Substitutions in a minibinder against an Acidobacteriota nuclease

The binder covers a patch on a nuclease from an Acidobacteriota bacterium. On one side, a target helix presents two arginines and an asparagine. Beside it, strands and loops offer a more hydrophobic surface, rich in isoleucine.

Target sequence: MKVQFAALGTAVLLLLGATTSTLAHHSFTVEFDPDKCMDLTGTLTGIEWENPHAWLRMDVKDASGKVQPWRLEMITPNAMRRNGTTREHFENTIGKVMHARGCAARAGAFAIDGTNRGAAEYIKLADGAIRIVGQVVERNLTPEKLSFWGN

Starting minibinder, 91 residues long: MSVYDEAIELIENAKDMDELLKAAKKALKLLEKYDEEEDEEKSDVKKFLKKQFKKFVKSMEKGAKEEPFDDEDFDFSKNTFLFQIRLLKAQ

Folding the sequences together gives this model.
């Protein structure tokens, strides 16, 4: 009986903790795949400066030279502003080359119109500054990730 | 336990934005004190990453005084500090 009550109490506490923090993490990792994170280089084509999430749009040439449109989720405009990233930084990059590290959406990585969907973790806009614009869910530090930040 | 592990622990233990900003400032001081000796060996990348961490601490401190933080701001800020310290540790 005491072991059952202790196990029940532990399970309830873990479930409550799992639902609060795991719901936040599971909603992100359910929608986006932290095992499909990649570096994208392409042309910024647009910005959706909205709540609860901003989005950027960029065109990326694939290995065959075909242009692949991407739409990348970011954090809220207010969180980006507090981090020193403004709407103007994006507007000044439209039509120019940018870099993004992000993770692809899980099932149906493409939207209905063929746009690739993902979540951006950090980006480099035309001003050359590296900006954190999303939750970093990828925990492994790869040579590509280190190269992005260092050179 | 490394200085980076101590900094990570400070950040992970913060339960709200006030605690997080205090933890981030303390972690910055801790890292600056110890990393000066290690920076001579890995200077350019580590120097850049420390500058970015300091920039985030200052930006979040200013932002906290200007507007209330919500739960998403807290989660973002906490994860940002942890990510940057983990990058520093990996150098």
């Amino acid at each position: 009986m005491k072991v059952q009550f202790a196990a029940l109490g532990t399970a309830v506490l873990l479930l409550l903790g799992a639902t609060t923090s795991t719901l936040a993490h599971h909603s992100f990792t359910v929608e986006f795949d932290p095992d499909k994170c990649m570096d994208l280089t392409g042309t910024l084509t647009g910005i959706e400066w909205e709540n609860p999430h901003a989005w950027l749009r960029m065109d990326v040439k694939d290995a065959s030279g075909k242009v692949q449109p991407w739409r990348l989720e970011m954090i809220t405009p207010n969180a980006m502003r507090r981090n020193g990233t403004t709407r103007e930084h994006f507007e000044n990059t439209i039509g120019k080359v940018m870099h993004a590290r992000g993770c692809a959406a899980r099932a149906g990585a493409f939207a209905i119109d063929g746009t690739n969907r993902g979540a951006a973790e950090y980006i480099k806009l035309a001003d050359g500054a590296i900006r954190i614009v999303g939750q970093v869910v990828e925990r492994n530090l790869t040579p590509e990730k280190l190269s992005f930040w260092g050179n | 336990m490394s200085v980076y592990d101590e900094a990570i622990e400070l950040i992970e233990n913060a339960k709200d934005m006030d605690e997080l900003l205090k933890a981030a400032k303390k972690a910055l001081k801790l890292l600056e004190k110890y990393d000066e000796e290690e920076d001579e060996e890995k200077s350019d990348v580590k120097k850049f990453l420390k500058k970015q961490f300091k920039k985030f601490v200052k930006s979040m401190e200013k932002g906290a005084k200007e507007e209330p933080f919500d739960d998403e701001d807290f989660d973002f800020s906490k994860n940002t500090f942890l990510f940057q310290i983990r990058l520093l540790k990996a150098q």

Every structure and every verdict on binding here comes from computation rather than experiment. Each mutant is made from the running best and compared with it, and substitutions are always in the binder.

1. Q: Phe76, in the binder's fourth helix, rests against target Ile75, Asn83, Ile132 and Gly134. What does Phe76Trp do? A: The mutant is a poorer predicted binder, so Phe76 stays. It cannot be placed reliably on the target, perhaps because the larger indole does not fit where the phenyl ring sits.

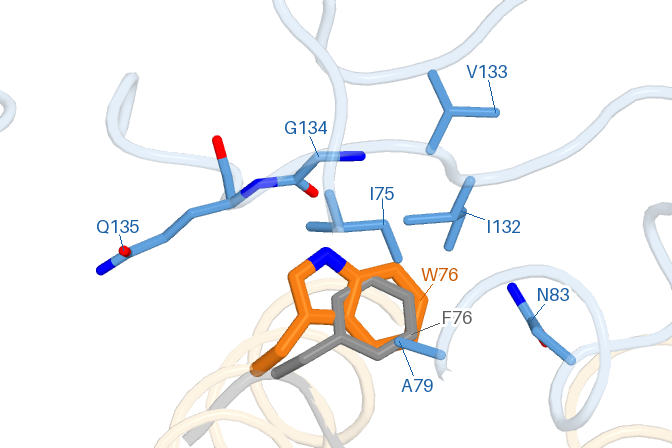
Phe76Trp overlaid on the earlier pose near target Ile75, Asn83 and Ile132, with the old side chain gray, the new one orange and target residues blue. In every panel, a dashed line is a polar contact in that particular model; the description keeps to bonds found in a majority of the models.

2. Q: Met60, in the third helix, lies against target Asn83. How does Met60Tyr fare? A: It ranks about the same and is not kept. Its modelled placement is uncertain, so there is no telling what the tyrosine touches.

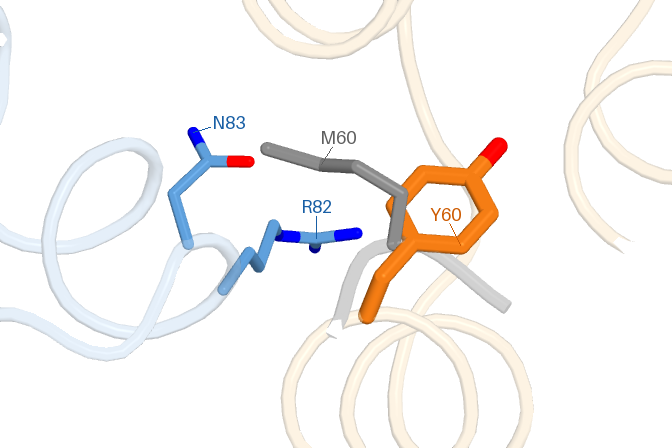
Met60Tyr beside target Arg82 and Asn83.

3. Q: Pro68, in the loop between the third and fourth helices, makes a backbone hydrogen bond to target Arg82. What follows from Pro68Leu? A: The modelled interaction gets weaker, and proline stays. No dependable pose emerges. Leucine has the same backbone carbonyl, so proline's contribution may be the stiffness that holds it in position.

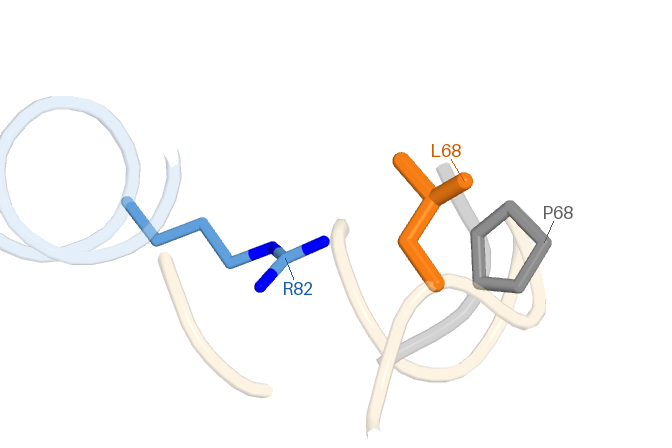
Pro68Leu beside target Arg82.

4. Q: Phe56, in the third helix, leans on target Asn83. What happens with the small, polar side chain of Phe56Ser? A: The ranking hardly moves, and the starting design remains the running best. Serine hydrogen bonds to the backbone of target Asn83, which may roughly compensate for the lost ring contact.

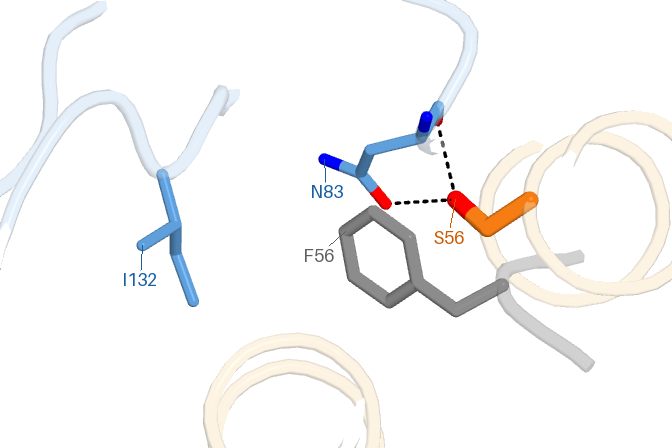
Phe56Ser with target Asn83 and Ile132.

5. Q: Phe56Thr replaces the same ring against target Asn83 with threonine. How does it compare? A: This is a far better predicted binder and becomes the running best. Thr56 only grazes target Asn83, while binder Phe83 gains contact with target Leu146. Serine also removes the ring, so smaller size alone is no explanation. Threonine's branched shape may let the helices settle differently on the target.

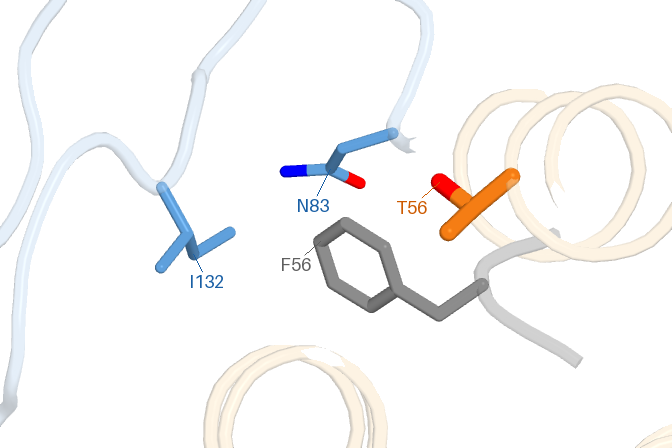
Phe56Thr with target Asn83 and Ile132.

6. Q: Ser59, in the third helix, lightly brushes target Arg82, Asn83 and Gly84. What does Ser59His change? A: Predicted binding is about the same, and serine stays. Histidine lies against target Gly84 and hydrogen bonds to the backbones of target Arg81 and Gly84. Binder Gly63 gains a backbone hydrogen bond to target Arg82 while binder Met60 loses one, so gains and costs may cancel.

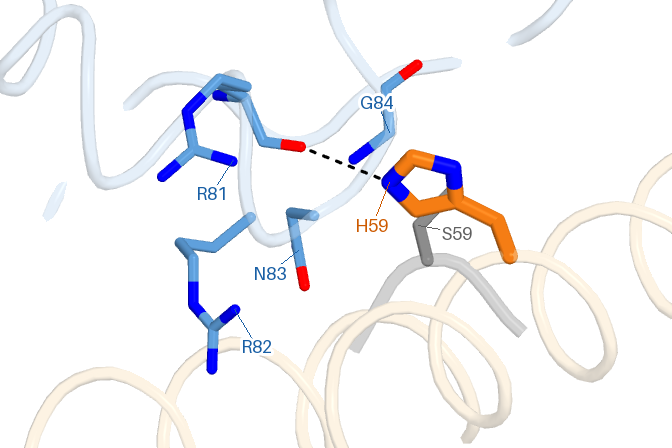
Ser59His alongside target Arg81, Arg82, Asn83 and Gly84.

7. Q: Leu87, in the fourth helix, contacts target Ile130 and Leu146. Where does Leu87Gln rank? A: About level with the running best, which is unchanged. Glutamine keeps only the Ile130 contact, suggesting that its methylene groups can do enough of leucine's job.

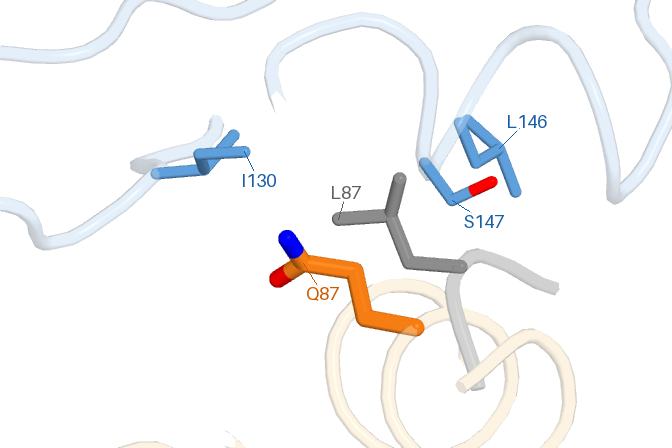
Leu87Gln near target Ile130, Leu146 and Ser147.

8. Q: Thr80, also in the fourth helix, sits against target Ile132. What is the effect of Thr80Pro? A: The mutant ranks far worse and is dropped. It has no trustworthy pose. Proline lacks the backbone NH that helical hydrogen bonding needs, so it probably distorts a helix carrying much of the interface.

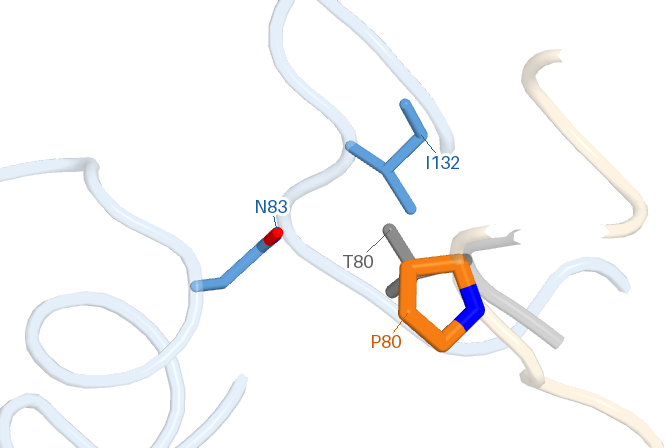
Thr80Pro overlaid on the earlier pose, with target Asn83 and Ile132.

9. Q: In the binder's loop, Pro68 now just reaches target Arg82, and Phe69 rests against that arginine. What comes of Pro68Phe/Phe69Leu? A: The result is a poorer predicted binder, and neither substitution is kept. Neither new residue holds a steady target contact. Binder Met60 also loses its packing with target Asn83, binder Glu66 its salt bridge to target Arg81, and binder Glu67 its hydrogen bond to target Asn78. The whole loop seems to shift, which fits a shaping role for proline, though either substitution could be responsible.

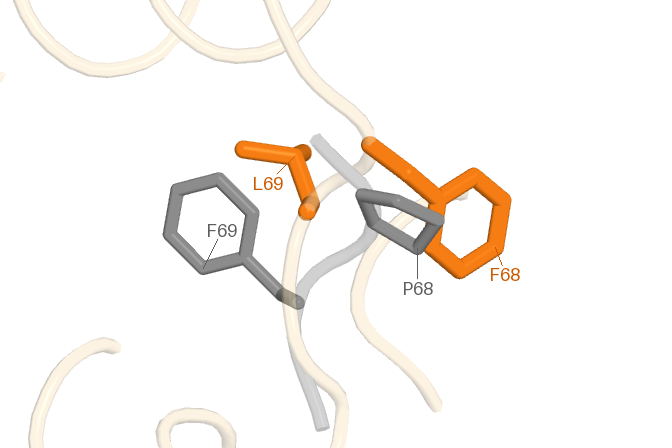
Pro68Phe/Phe69Leu, with the old binder overlaid on the new pose and no target residue close enough to draw.

10. Q: Thr56 grazes target Asn83, while Glu72, in the fourth helix, has no lasting target contact. How does Thr56Asp/Glu72Arg turn out? A: The modelled interaction gets much weaker, and both are discarded. With no reliable pose, the cause is open. Aspartate may be costly to shield from water at position 56, or arginine may make the binder less attractive to the target's arginines.

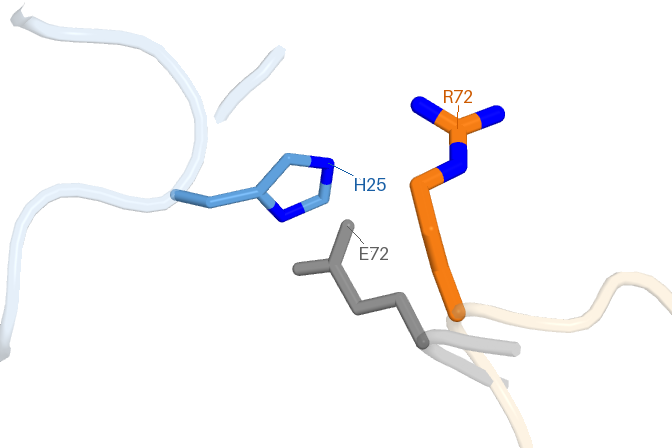
Glu72Arg overlaid on the earlier pose, near target His25.

11. Q: Leu30, in the second helix, makes no steady contact with the target. What does Leu30Met do? A: It ranks better and becomes the running best. Methionine makes no steady contact either, so the contacts do not explain the gain. A change in the binder's internal packing is one possibility.

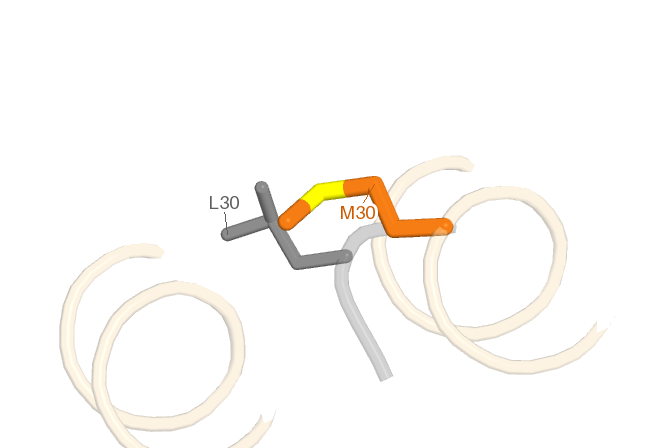
Leu30Met, with no target residue near enough to show.

12. Q: Thr80 now hydrogen bonds to target Asn83, and Gln91, at the binder's C terminus, skims target Gly150. How does Thr80Val/Gln91Leu fare? A: It is a far poorer predicted binder and is set aside. Val80 meets target Ile132, and Leu91 meets target Leu146. Elsewhere in the binder, Leu87 gains target Leu141, Phe83 loses target Leu146, and Arg86 approaches the like charge of target Arg139. Valine resembles threonine but has no hydroxyl, so the lost hydrogen bond is a plausible cause, although this mutant cannot separate the two substitutions.

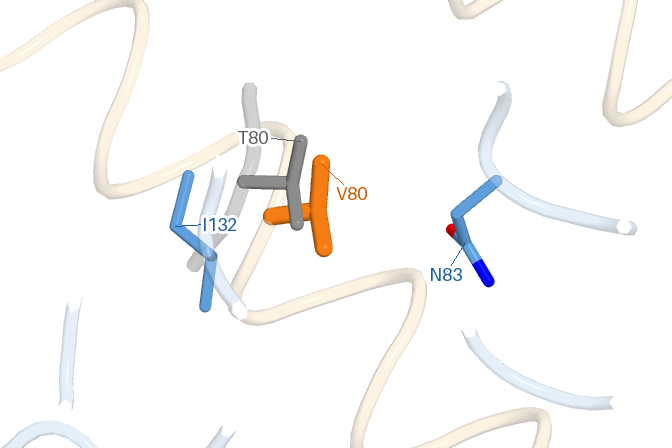
Thr80Val with target Asn83 and Ile132.

13. Q: In the third helix, Leu49 has no steady target contact, and Ser59 brushes the target from Arg81 to Gly84. What about Leu49Asn/Ser59Ala? A: The modelled interaction gets stronger, and both are carried forward. Contacts at the two positions stay the same, while binder Phe83 loses target Leu146 and binder Arg86 nears target Arg139. None of this explains the gain. Alanine may steady the helix, but neither substitution can be credited alone.

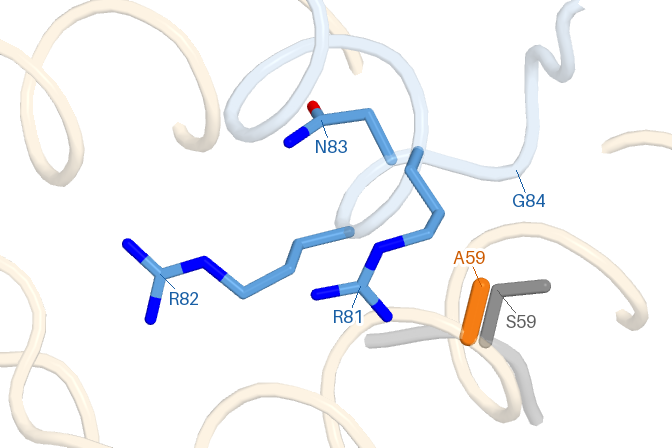
Ser59Ala alongside target Arg81, Arg82, Asn83 and Gly84.

14. Q: The terminal Gln91 now makes slight contact with target Leu146. What does Gln91Leu do by itself? A: It gives a better predicted binder, the new running best. Leu91 settles against target Leu146 and Asn151, and binder Ala90 gains target Leu141, so a hydrophobic side chain probably helps anchor this end. That points to Thr80Val as the trouble in mutant 12, although the two backgrounds differ.

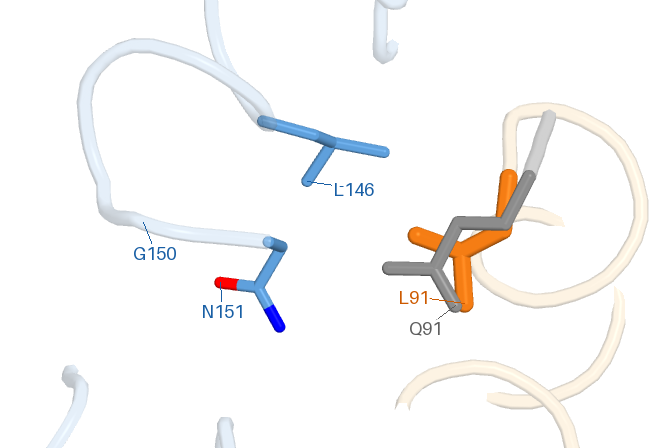
Gln91Leu near target Leu146, Gly150 and Asn151.

15. Q: Gln52, in the third helix, lies against target Ala129. How does Gln52Asp compare? A: It ranks worse, so glutamine stays. Aspartate keeps that contact and adds a salt bridge to target Arg131. However, binder Gly63 loses its backbone hydrogen bond to target Arg82, and binder Leu91 loses target Asn151. The new charge pair may pull the binder out of a better overall fit.

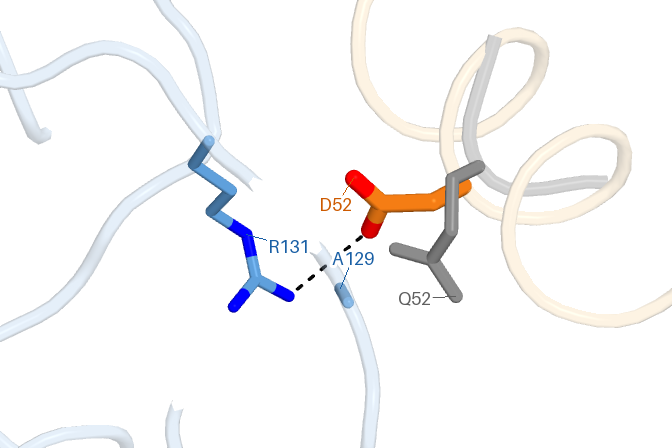
Gln52Asp with target Ala129 and Arg131.

16. Q: Phe83, in the fourth helix, sits among target Tyr122, Ile130, Ile132 and Leu141. What follows when Phe83Tyr adds a hydroxyl? A: The modelled interaction gets weaker, and phenylalanine is retained. Tyrosine keeps those neighbors and adds target Val137, but the binder's end rearranges. Its Leu87 and Leu91 lose target Leu146, Leu91 picks up target Gly150, and Ala90 trades target Leu141 for Leu146. Making room for the hydroxyl probably disturbs this packing.

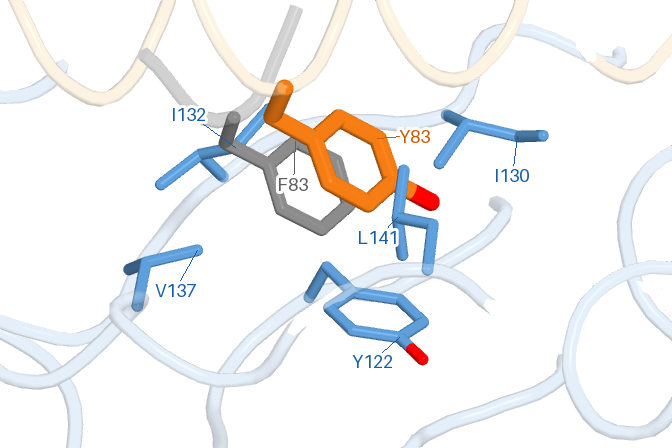
Phe83Tyr among target Tyr122, Ile130, Ile132, Val137 and Leu141.

17. Q: Ala90, at the end of the fourth helix, contacts target Leu141. What does Ala90Phe bring? A: The mutant is a poorer predicted binder, and alanine stays. The ring reaches target Leu141 and Leu146, while binder Leu91 loses target Leu146 and Asn151. Phenylalanine appears to displace its neighbor, a cost that outweighs any relief from binder Arg86 leaving target Arg139.

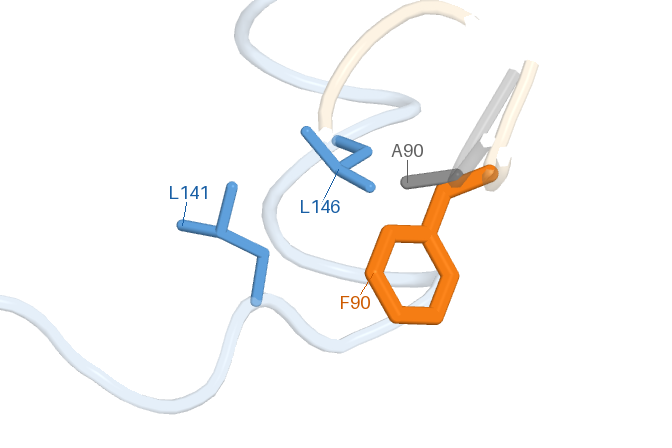
Ala90Phe with target Leu141 and Leu146.

The overall best is mutant 14, which carries Leu30Met/Leu49Asn/Phe56Thr/Ser59Ala/Gln91Leu. It ranks far better than the start, and its interface is predicted with confidence.

Final sequence: MSVYDEAIELIENAKDMDELLKAAKKALKMLEKYDEEEDEEKSDVKKFNKKQFKKTVKAMEKGAKEEPFDDEDFDFSKNTFLFQIRLLKAL

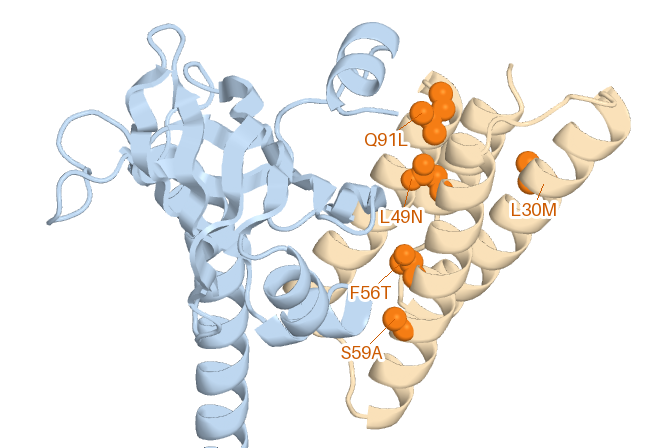
The final complex, with the target pale blue, the binder pale orange and side chains that differ from the start as orange spheres.

Around the target's helix, the predictions favor acidic side chains and well-placed hydrogen bonds. Binder Glu66 pairs with target Arg81, while binder Glu67 and Asp73 pair with target Arg82. That arginine also meets the binder's Phe69 ring and its backbone at Met60, Gly63, Glu67 and Pro68. Binder Ser77 and Thr80 hydrogen bond to target Asn83.

Over the hydrophobic surface, they favor phenylalanine at binder positions 76 and 83, both against target Ile132, then a small Ala90 and a nonpolar Leu91 against target Leu141 and Leu146. Elsewhere in the binder, they prefer threonine at 56 to phenylalanine or serine, and tolerate histidine at 59 and glutamine at 87. Met30 and the Asn49/Ala59 pair also help, for reasons the contacts leave unclear.

The predictions disfavor larger side chains at binder positions 76, 83 and 90, replacing Pro68, aspartate at 52, and proline or probably valine at 80. An added contact, even a salt bridge, can leave predicted binding weaker when existing contacts are lost elsewhere.